# Designing a minibinder against a MurR/RpiR family regulator

A phenylalanine at the end of a helix, with a second one right beside it, is the most distinctive feature of this site on a MurR/RpiR family transcriptional regulator from Escherichia coli. The binder has 91 residues, forming two helices after an acidic tail. Every structure and binding outcome here comes from computation rather than experiment.

Target sequence, possibly a single domain: MTVKSLIQSNYPTLHQAEKKVADYILSHAHEVVNYSVTELSEKSHASEATIVRTCKKLGYQGYYHLKIALAKEVINPDNSYPDNTDFTDITSLATFLLKKQAEDLIQSTQFFNAEVLESIL

Starting binder: DDDDDDDDDDDDDDDEEEEEEAEAAILELYMQQMLKQNLKMLRRLRRLLRRARKNGDPDKVKKIRAVIRPFIALTKIQIAFFKAALRALAQ

Folding the sequences together gives this model.
């Protein structure tokens, strides 16, 4: 069961404040996987208690268990590398691959604090 | 008014330990997906290399190797970043 389908099937049972949380998750799934419960509270305009209650009504033990499930759905992108990477020449292929890996590396810094980054660099 | 009286001292699953476990699980998912897709692409690059060798095109072989080497090196750097972040969360 996906997070989206659980929200859709349980939506009629949610209170109005809980519907705000569910609506935000549906429309901002890619951002929500990076939010603490405090950040989601600020962005959805619902209390942290309301967020936890919403997650429990959806069948999760809490927000962080919902967040893991949501990440499994969001992190599986359709085509990080297109299946038909038949570039006309090797230079085009090299440029695409190296640019893609560099961009992925830069984006992954979002998951490190400054101490971790200093230990790597 | 009524939602202010929810039992905040219940064993809510939003404690600090569960937050760290979730962050680690999500980082592992990112690392596993990156590895899966990079390995898939490496297999494609190796097929391209085999074809260039079969066609007797040494300049093309040299160029393909020049792509493979930095691709592997960057993948190793990506792994090192994920592993360092995971070690920091375990502390």
């Amino acid at each position: 069961m996906t997070v989206k389908s659980l929200i859709q099937s349980n939506y009629p049972t949610l209170h109005q404040a809980e519907k705000k949380v569910a609506d935000y998750i549906l429309s901002h799934a890619h951002e929500v996987v990076n939010y603490s419960v405090t950040e989601l509270s600020e962005k959805s305009h619902a209390s942290e208690a309301t967020i936890v209650r919403t997650c429990k009504k959806l069948g999760y033990q809490g927000y962080y268990h919902l967040k893991i499930a949501l990440a499994k759905e969001v992190i599986n992108p359709d085509n990080s590398y297109p299946d038909n990477t038949d570039f006309t020449d090797i230079t085009s292929l090299a440029t695409f691959l190296l640019k893609k890996q560099a961009e992925d590396l830069i984006q992954s810094t979002q998951f490190f604090n400054a101490e971790v980054l200093e230990s790597i660099l | 008014d009524d939602d202010d009286d929810d039992d905040d001292d219940d064993d809510d699953d939003d404690d600090e330990e569960e937050e760290e476990e979730a962050e680690a699980a999500i980082l592992e998912l990112y690392m596993q997906q990156m590895l899966k897709q990079n390995l898939k692409m490496l297999r494609r690059l190796r097929r391209l290399l085999r074809r260039a060798r079969k066609n007797g095109d040494p300049d093309k072989v040299k160029k393909i190797r020049a792509v493979i080497r930095p691709f592997i090196a960057l993948t190793k750097i990506q792994i090192a970043f994920f592993k360092a972040a995971l070690r920091a969360l375990a502390q």

Changes always refer to the binder, and each variant is built on the running best and compared with it.

## D15K, I64L and P70M

Asp15, in the first helix, has no steady partner. In the second helix, Ile64 and Pro70 only graze the target's Ile90 and Gln101, respectively. The modelled interaction gets stronger, making this the running best.

Lys15 forms a salt bridge with target Glu48, while Leu64 and Met70 pack against target Ile90 and Ala94. Removing a proline may also steady the helix, though the three contributions cannot be separated.

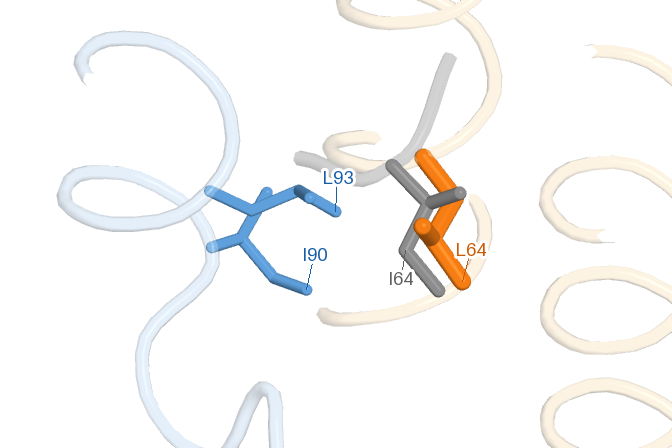
I64L near target Ile90 and Leu93, with the old side chain gray, the new one orange and target residues blue. Throughout, dashed lines are the polar contacts of just the one model drawn; the text goes by what most predictions agree on, which may be fewer bonds.

## I26V, Y30W and F81L

Ile26 rests on the target's Lys67, Ile68 and Ala71, Tyr30 on its Ile75 and Phe111, and Phe81 on its Leu105, Phe112 and Ile120. Predicted affinity holds about level, so the changes are left behind.

On the target, Val26 touches Ala71 and Phe111, Trp30 adds Gln107, and Leu81 keeps only Phe112. Gains and losses may cancel.

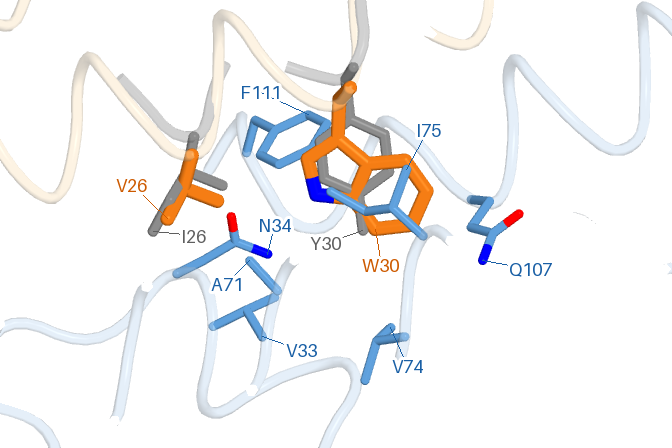
I26V and Y30W near target Ala71, Ile75, Gln107 and Phe111.

## L45F and V67I

Leu45 lies against target Leu93 and Leu97, and Val67 brushes target Ile90, Ala94 and Leu97. This variant scores below the running best and is dropped.

No reliable binding pose emerges, so there are no contacts to explain it. Enlarging two residues over one patch might crowd it.

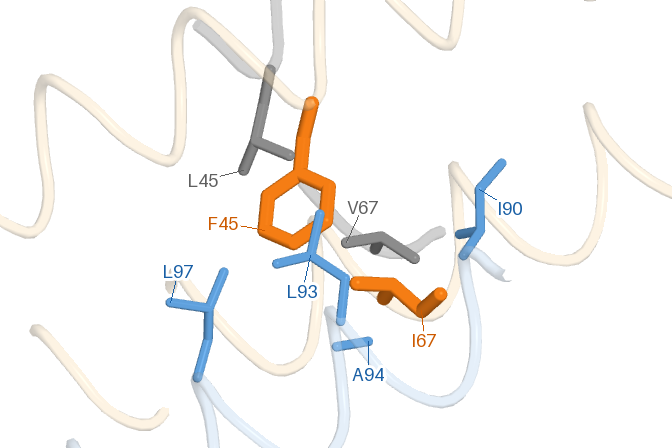
L45F and V67I near target Ile90, Leu93, Ala94 and Leu97.

## E19R and N38E

Glu19 hydrogen-bonds to and packs against target Tyr64, while Asn38 skims target Tyr81 and Gln101. Modelled binding is essentially unchanged, and the running best stands.

Arg19 keeps only the packing. Glu38 hydrogen-bonds to both its neighbors, but repulsion from target Asp104 may offset that.

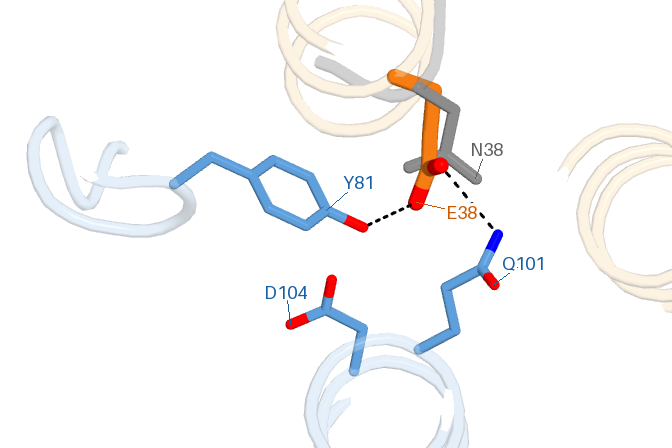
N38E near target Tyr81, Gln101 and Asp104.

## E19H and I26V

Glu19 again starts on target Tyr64, and Ile26 on target Lys67, Ile68 and Ala71. The prediction comes out about even, so neither change is kept.

His19 shifts to target Ser36, and Val26 retains only Ala71. New contacts elsewhere, including a salt bridge from binder Glu23 to target Lys67, may compensate.

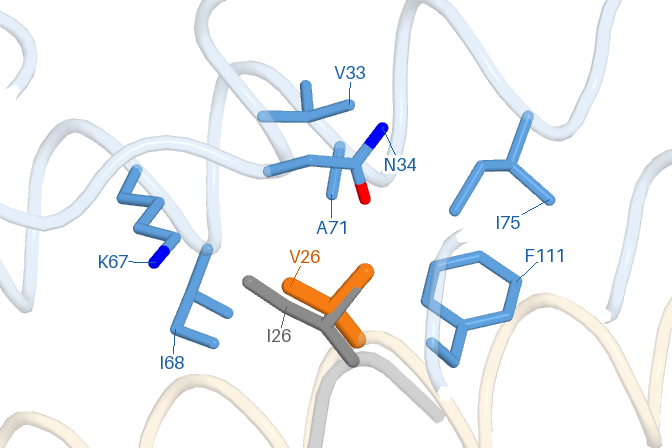
I26V near target Lys67, Ile68 and Ala71.

## Q33R and A84I

Gln33, in the first helix, leans on target Ile75, while Ala84, in the second, hardly reaches target Ile120. The pair is predicted to boost binding and is carried forward.

Arg33 stays on Ile75, and Ile84 packs against the target's Phe112 and Ile120. A larger hydrophobic side chain plausibly fills space that alanine leaves empty, although arginine may contribute too.

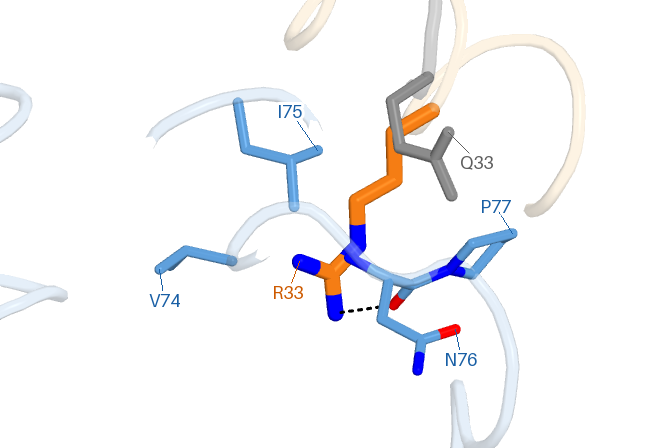
Q33R near target Val74, Ile75, Asn76 and Pro77.

## D2Q and E18F

Asp2, in the tail, makes no lasting contact, and Glu18 just brushes target Tyr64. Predicted affinity barely moves, leaving the running best in place.

Gln2 also lacks a partner. Phe18 packs on Tyr64, an aromatic pairing that apparently adds little.

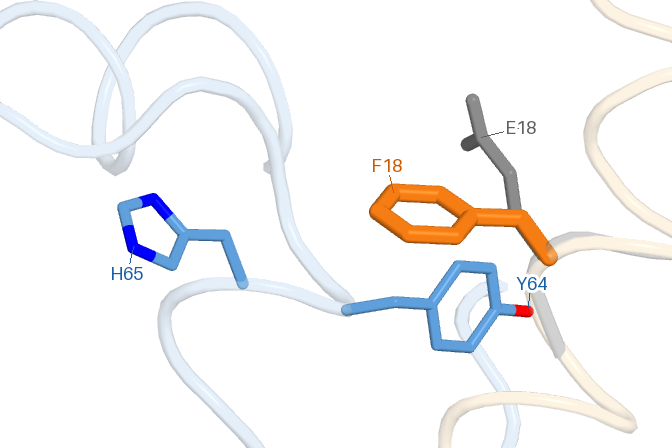
E18F near target Tyr64 and His65.

## D2S and Y30F

Asp2 is still unpaired, and Tyr30 sits against target Ile75 and Phe111. This variant scores above the running best and replaces it.

Ser2 touches nothing steadily, but Phe30 adds the target's Asn76, Pro77, Asp104, Gln107 and Ser108. Losing the hydroxyl may let the ring settle deeper. That is the likelier explanation, though Y30F is not tested alone.

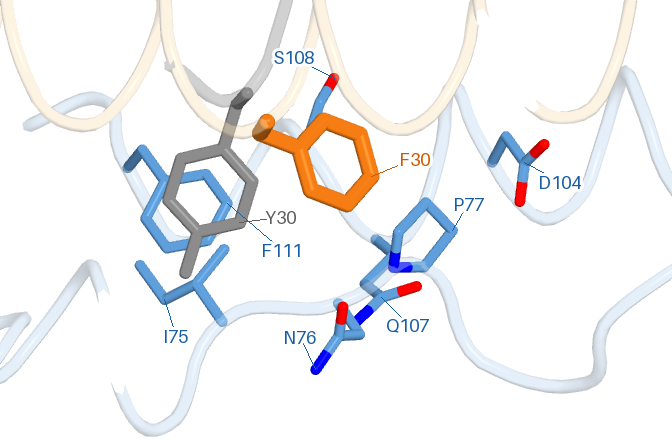
Y30F near target Ile75, Pro77, Asp104, Ser108 and Phe111.

## E19H and E23Q

Glu19 now packs on target Tyr64, and Glu23, a turn along the helix, hydrogen-bonds to target Asn113. Predicted affinity increases, and both changes join the running best.

His19 packs on the target's Ser36 and Tyr64 and hydrogen-bonds to its Lys67. Gln23 bonds to target Asn34, Lys67 and the Phe111 backbone. Unlike a charged glutamate, glutamine can both donate and accept hydrogen bonds, which may suit this junction. E19H brought no net gain beside I26V, so its own share is unclear.

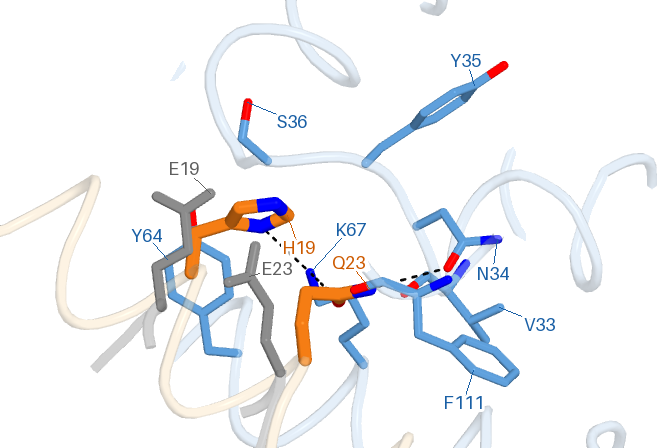
E19H and E23Q near target Asn34, Ser36, Tyr64, Lys67 and Phe111.

## F30W and L48M

Phe30 nestles between the target's Ile75–Pro77 loop and the helix bearing its Phe111. Leu48 grazes target Leu93. The modelled interaction gets weaker, so the variant is set aside.

Met48 packs on target Phe87 and Leu93. Trp30 reaches target Gln110 but loses Asn76, Pro77, Asp104 and Ser108. Tryptophan may fit less snugly than phenylalanine, even though it seemed a tolerable substitute for tyrosine.

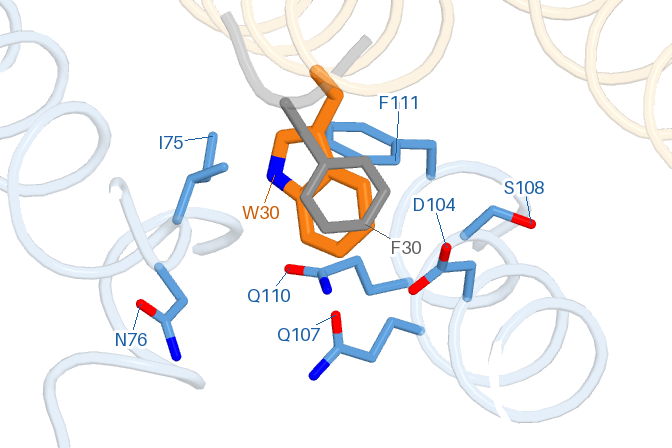
F30W near target Ile75, Gln107, Gln110 and Phe111.

## L27W and R33Q

Leu27 covers target Phe111 and Phe112. Arg33 by now packs on target Lys72 and hydrogen-bonds to the backbone there and at Ile75. Predicted affinity decreases sharply, and neither change is kept.

Trp27 adds target Ser108, while Gln33 only packs on Ile75. Binder Phe30 and Gln37 both lose target Pro77. Either the missing arginine bonds or the bulkier ring could loosen the hold on this loop.

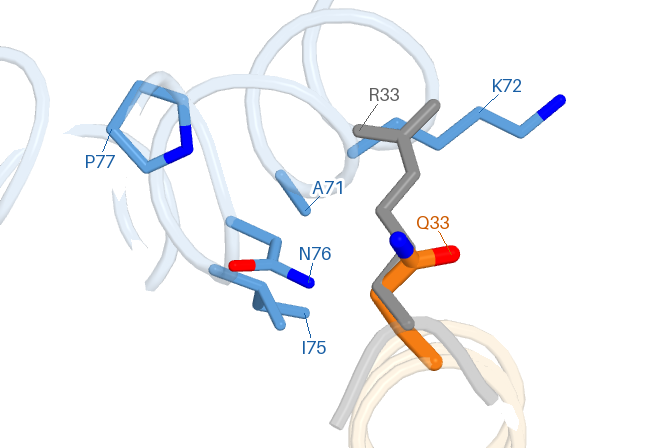
R33Q near target Lys72, Ile75, Asn76 and Pro77.

## F30W and K60R

Phe30 occupies its cleft by target Phe111, and Lys60, in the second helix, rests on target Ile90. These changes are predicted to diminish binding and are discarded.

Arg60 adds hydrogen bonds to the backbone of target Phe87 and Thr88, but Trp30 keeps only Ile75 and Phe111. Suspicion again falls on the larger ring.

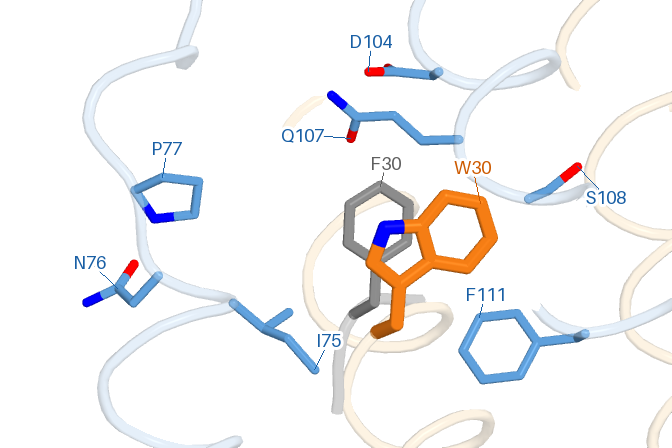
F30W near target Ile75, Pro77, Ser108 and Phe111.

## L29I and Q78E

Leu29 contacts target Ala71 and Lys72. Gln78, in the second helix, packs on target Gln101 and hydrogen-bonds to both its side chain and backbone. The variant scores far below the running best and goes no further.

Ile29 keeps only Lys72. Glu78 touches target Leu105 but loses the Gln101 bonds and sits near target Asp104. Lost bonding and charge repulsion probably both matter.

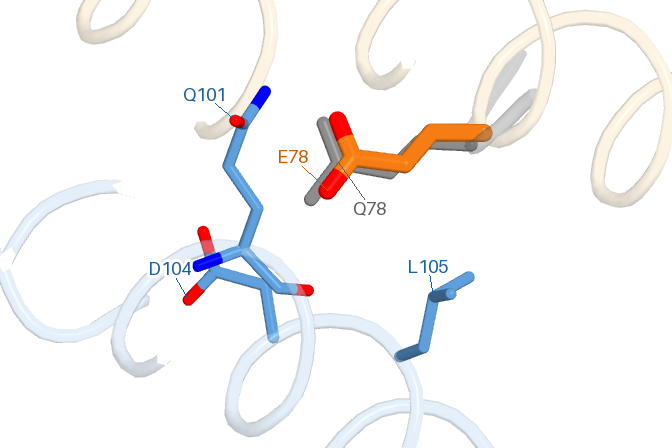
Q78E near target Gln101, Asp104 and Leu105.

## N38I and F81I

Asn38 now hydrogen-bonds to target Tyr81, and binder Phe81 spans target Leu105 and Phe112. The modelled interaction gets much weaker, so the running best stays.

Ile38 cannot make that bond and only skims target Gln101, while Ile81 loses Leu105. Since leucine was tolerated at position 81 in an earlier combination, the missing ring may not be the whole explanation.

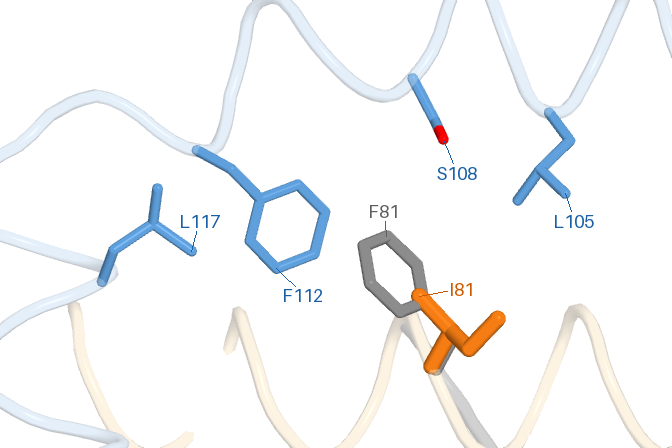
F81I near target Leu105, Ser108, Phe112 and Leu117.

## F30W, M34H and L48M

Phe30 fills its cleft, Met34 lies on target Asp104, and Leu48 brushes target Leu93. Predicted affinity falls steeply, and all three changes are dropped.

Trp30 loses the target's Asn76, Pro77 and Asp104. His34 stays on Asp104, and Met48 makes only glancing contact. The loss exceeds that with F30W and L48M alone, suggesting that histidine adds a cost in this setting.

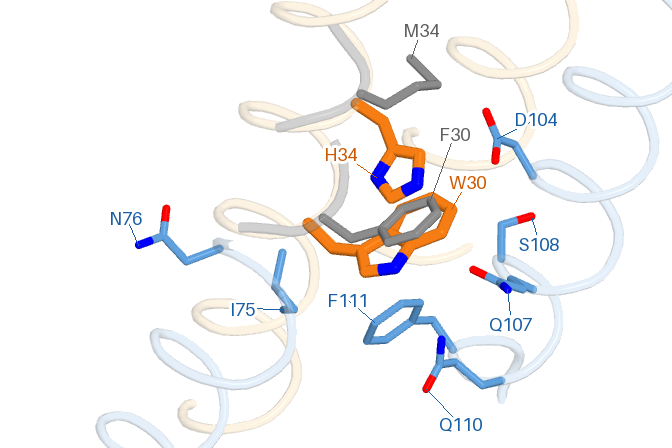
F30W and M34H near target Ile75, Asp104, Ser108 and Phe111.

## A22M and K60Q

Ala22 sits against target Tyr64 and Ile68, and Lys60 against target Ile90. The pair is predicted to diminish binding greatly and is not retained.

Both new residues keep the same partners, so their contacts do not explain the result. Binder Gln37 loses target Pro77, Tyr81 and Lys100, perhaps because the larger Met22 displaces the helix.

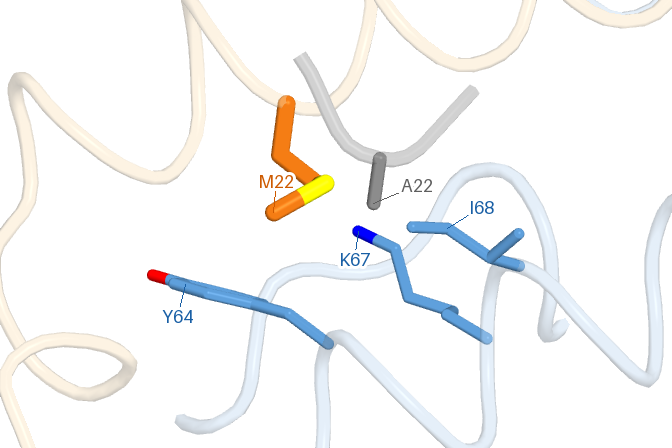
A22M near target Tyr64, Lys67 and Ile68.

## Q78T and F81L

Gln78 grips target Gln101, and binder Phe81 covers target Leu105 and Phe112. This combination scores far below the running best, which stands.

Thr78 touches Leu105 and bonds to the Gln101 side chain, but misses its backbone. Leu81 scarcely reaches either partner. Shortening both neighbors may leave this stretch poorly anchored, although F81L was tolerated earlier alongside Gln78.

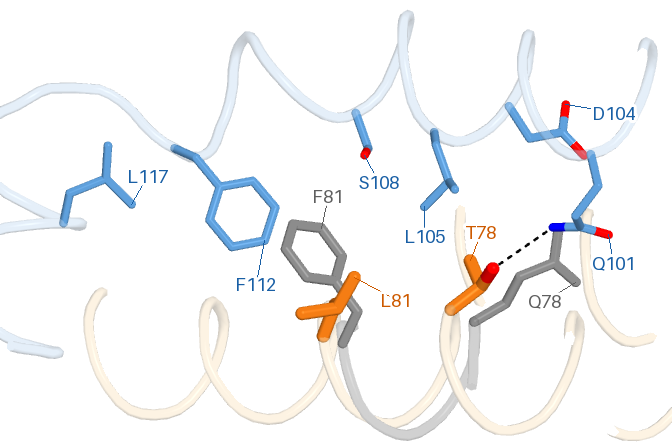
Q78T and F81L near target Gln101, Leu105 and Phe112.

## L48M and Q78F

Leu48 lightly touches target Leu93, while Gln78 holds target Gln101. Predicted affinity decreases by a wide margin, and the variant is discarded.

Met48 packs on Leu93. Phe78 lies on target Asp104 and Leu105, but its ring cannot replace the hydrogen bonds. All three replacements of Gln78 lose the Gln101 backbone bond and accompany large predicted losses, suggesting that this bond matters.

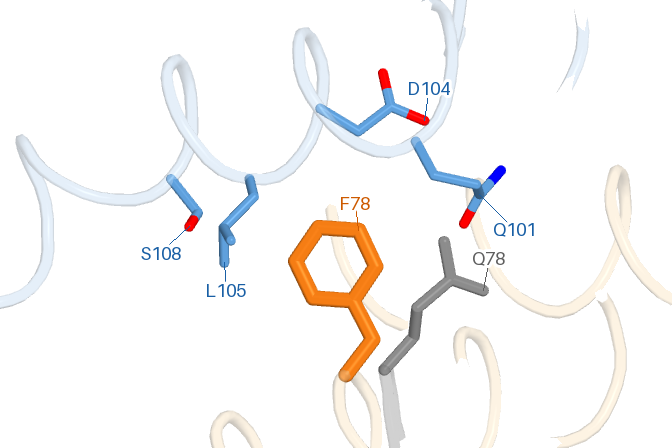
Q78F near target Gln101, Asp104, Leu105 and Ser108.

## What this target wants

The overall best carries D2S, D15K, E19H, E23Q, Y30F, Q33R, I64L, P70M and A84I. Its predicted binding is far stronger than the starting design's, and its interface is modelled with confidence.

Final binder: DSDDDDDDDDDDDDKEEEHEEAQAAILELFMQRMLKQNLKMLRRLRRLLRRARKNGDPDKVKKLRAVIRMFIALTKIQIAFFKIALRALAQ

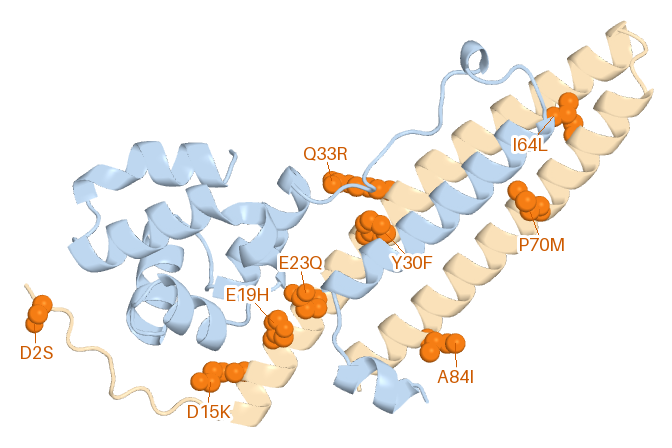
The whole final complex, with the target pale blue, the binder pale orange and side chains that differ from the start as orange spheres.

Because changes come in groups, individual preferences remain inferences. Along the binder's first helix, the predictions favor phenylalanine at position 30, between the target's Ile75 loop and Phe111, with Leu27 beside it and Arg33 bonding to the target backbone. They also favor hydrogen-bonding residues at 19 and 23 near target Lys67, a small residue at 22, and a positive charge at 15 facing target Glu48.

Along the second helix, they favor glutamine at 78 to hold target Gln101. Hydrophobic Leu64 and Met70 cover the target's Ile90 and Ala94, while Phe81 and Ile84 cover its Leu105, Phe112 and Ile120.

The predictions argue against tryptophan in place of Phe30, enlarging positions 45 and 67 together, and giving up the hydrogen bonds at 33, 38 or 78. Negative charge near target Asp104 brings no predicted gain in either variant that puts it there.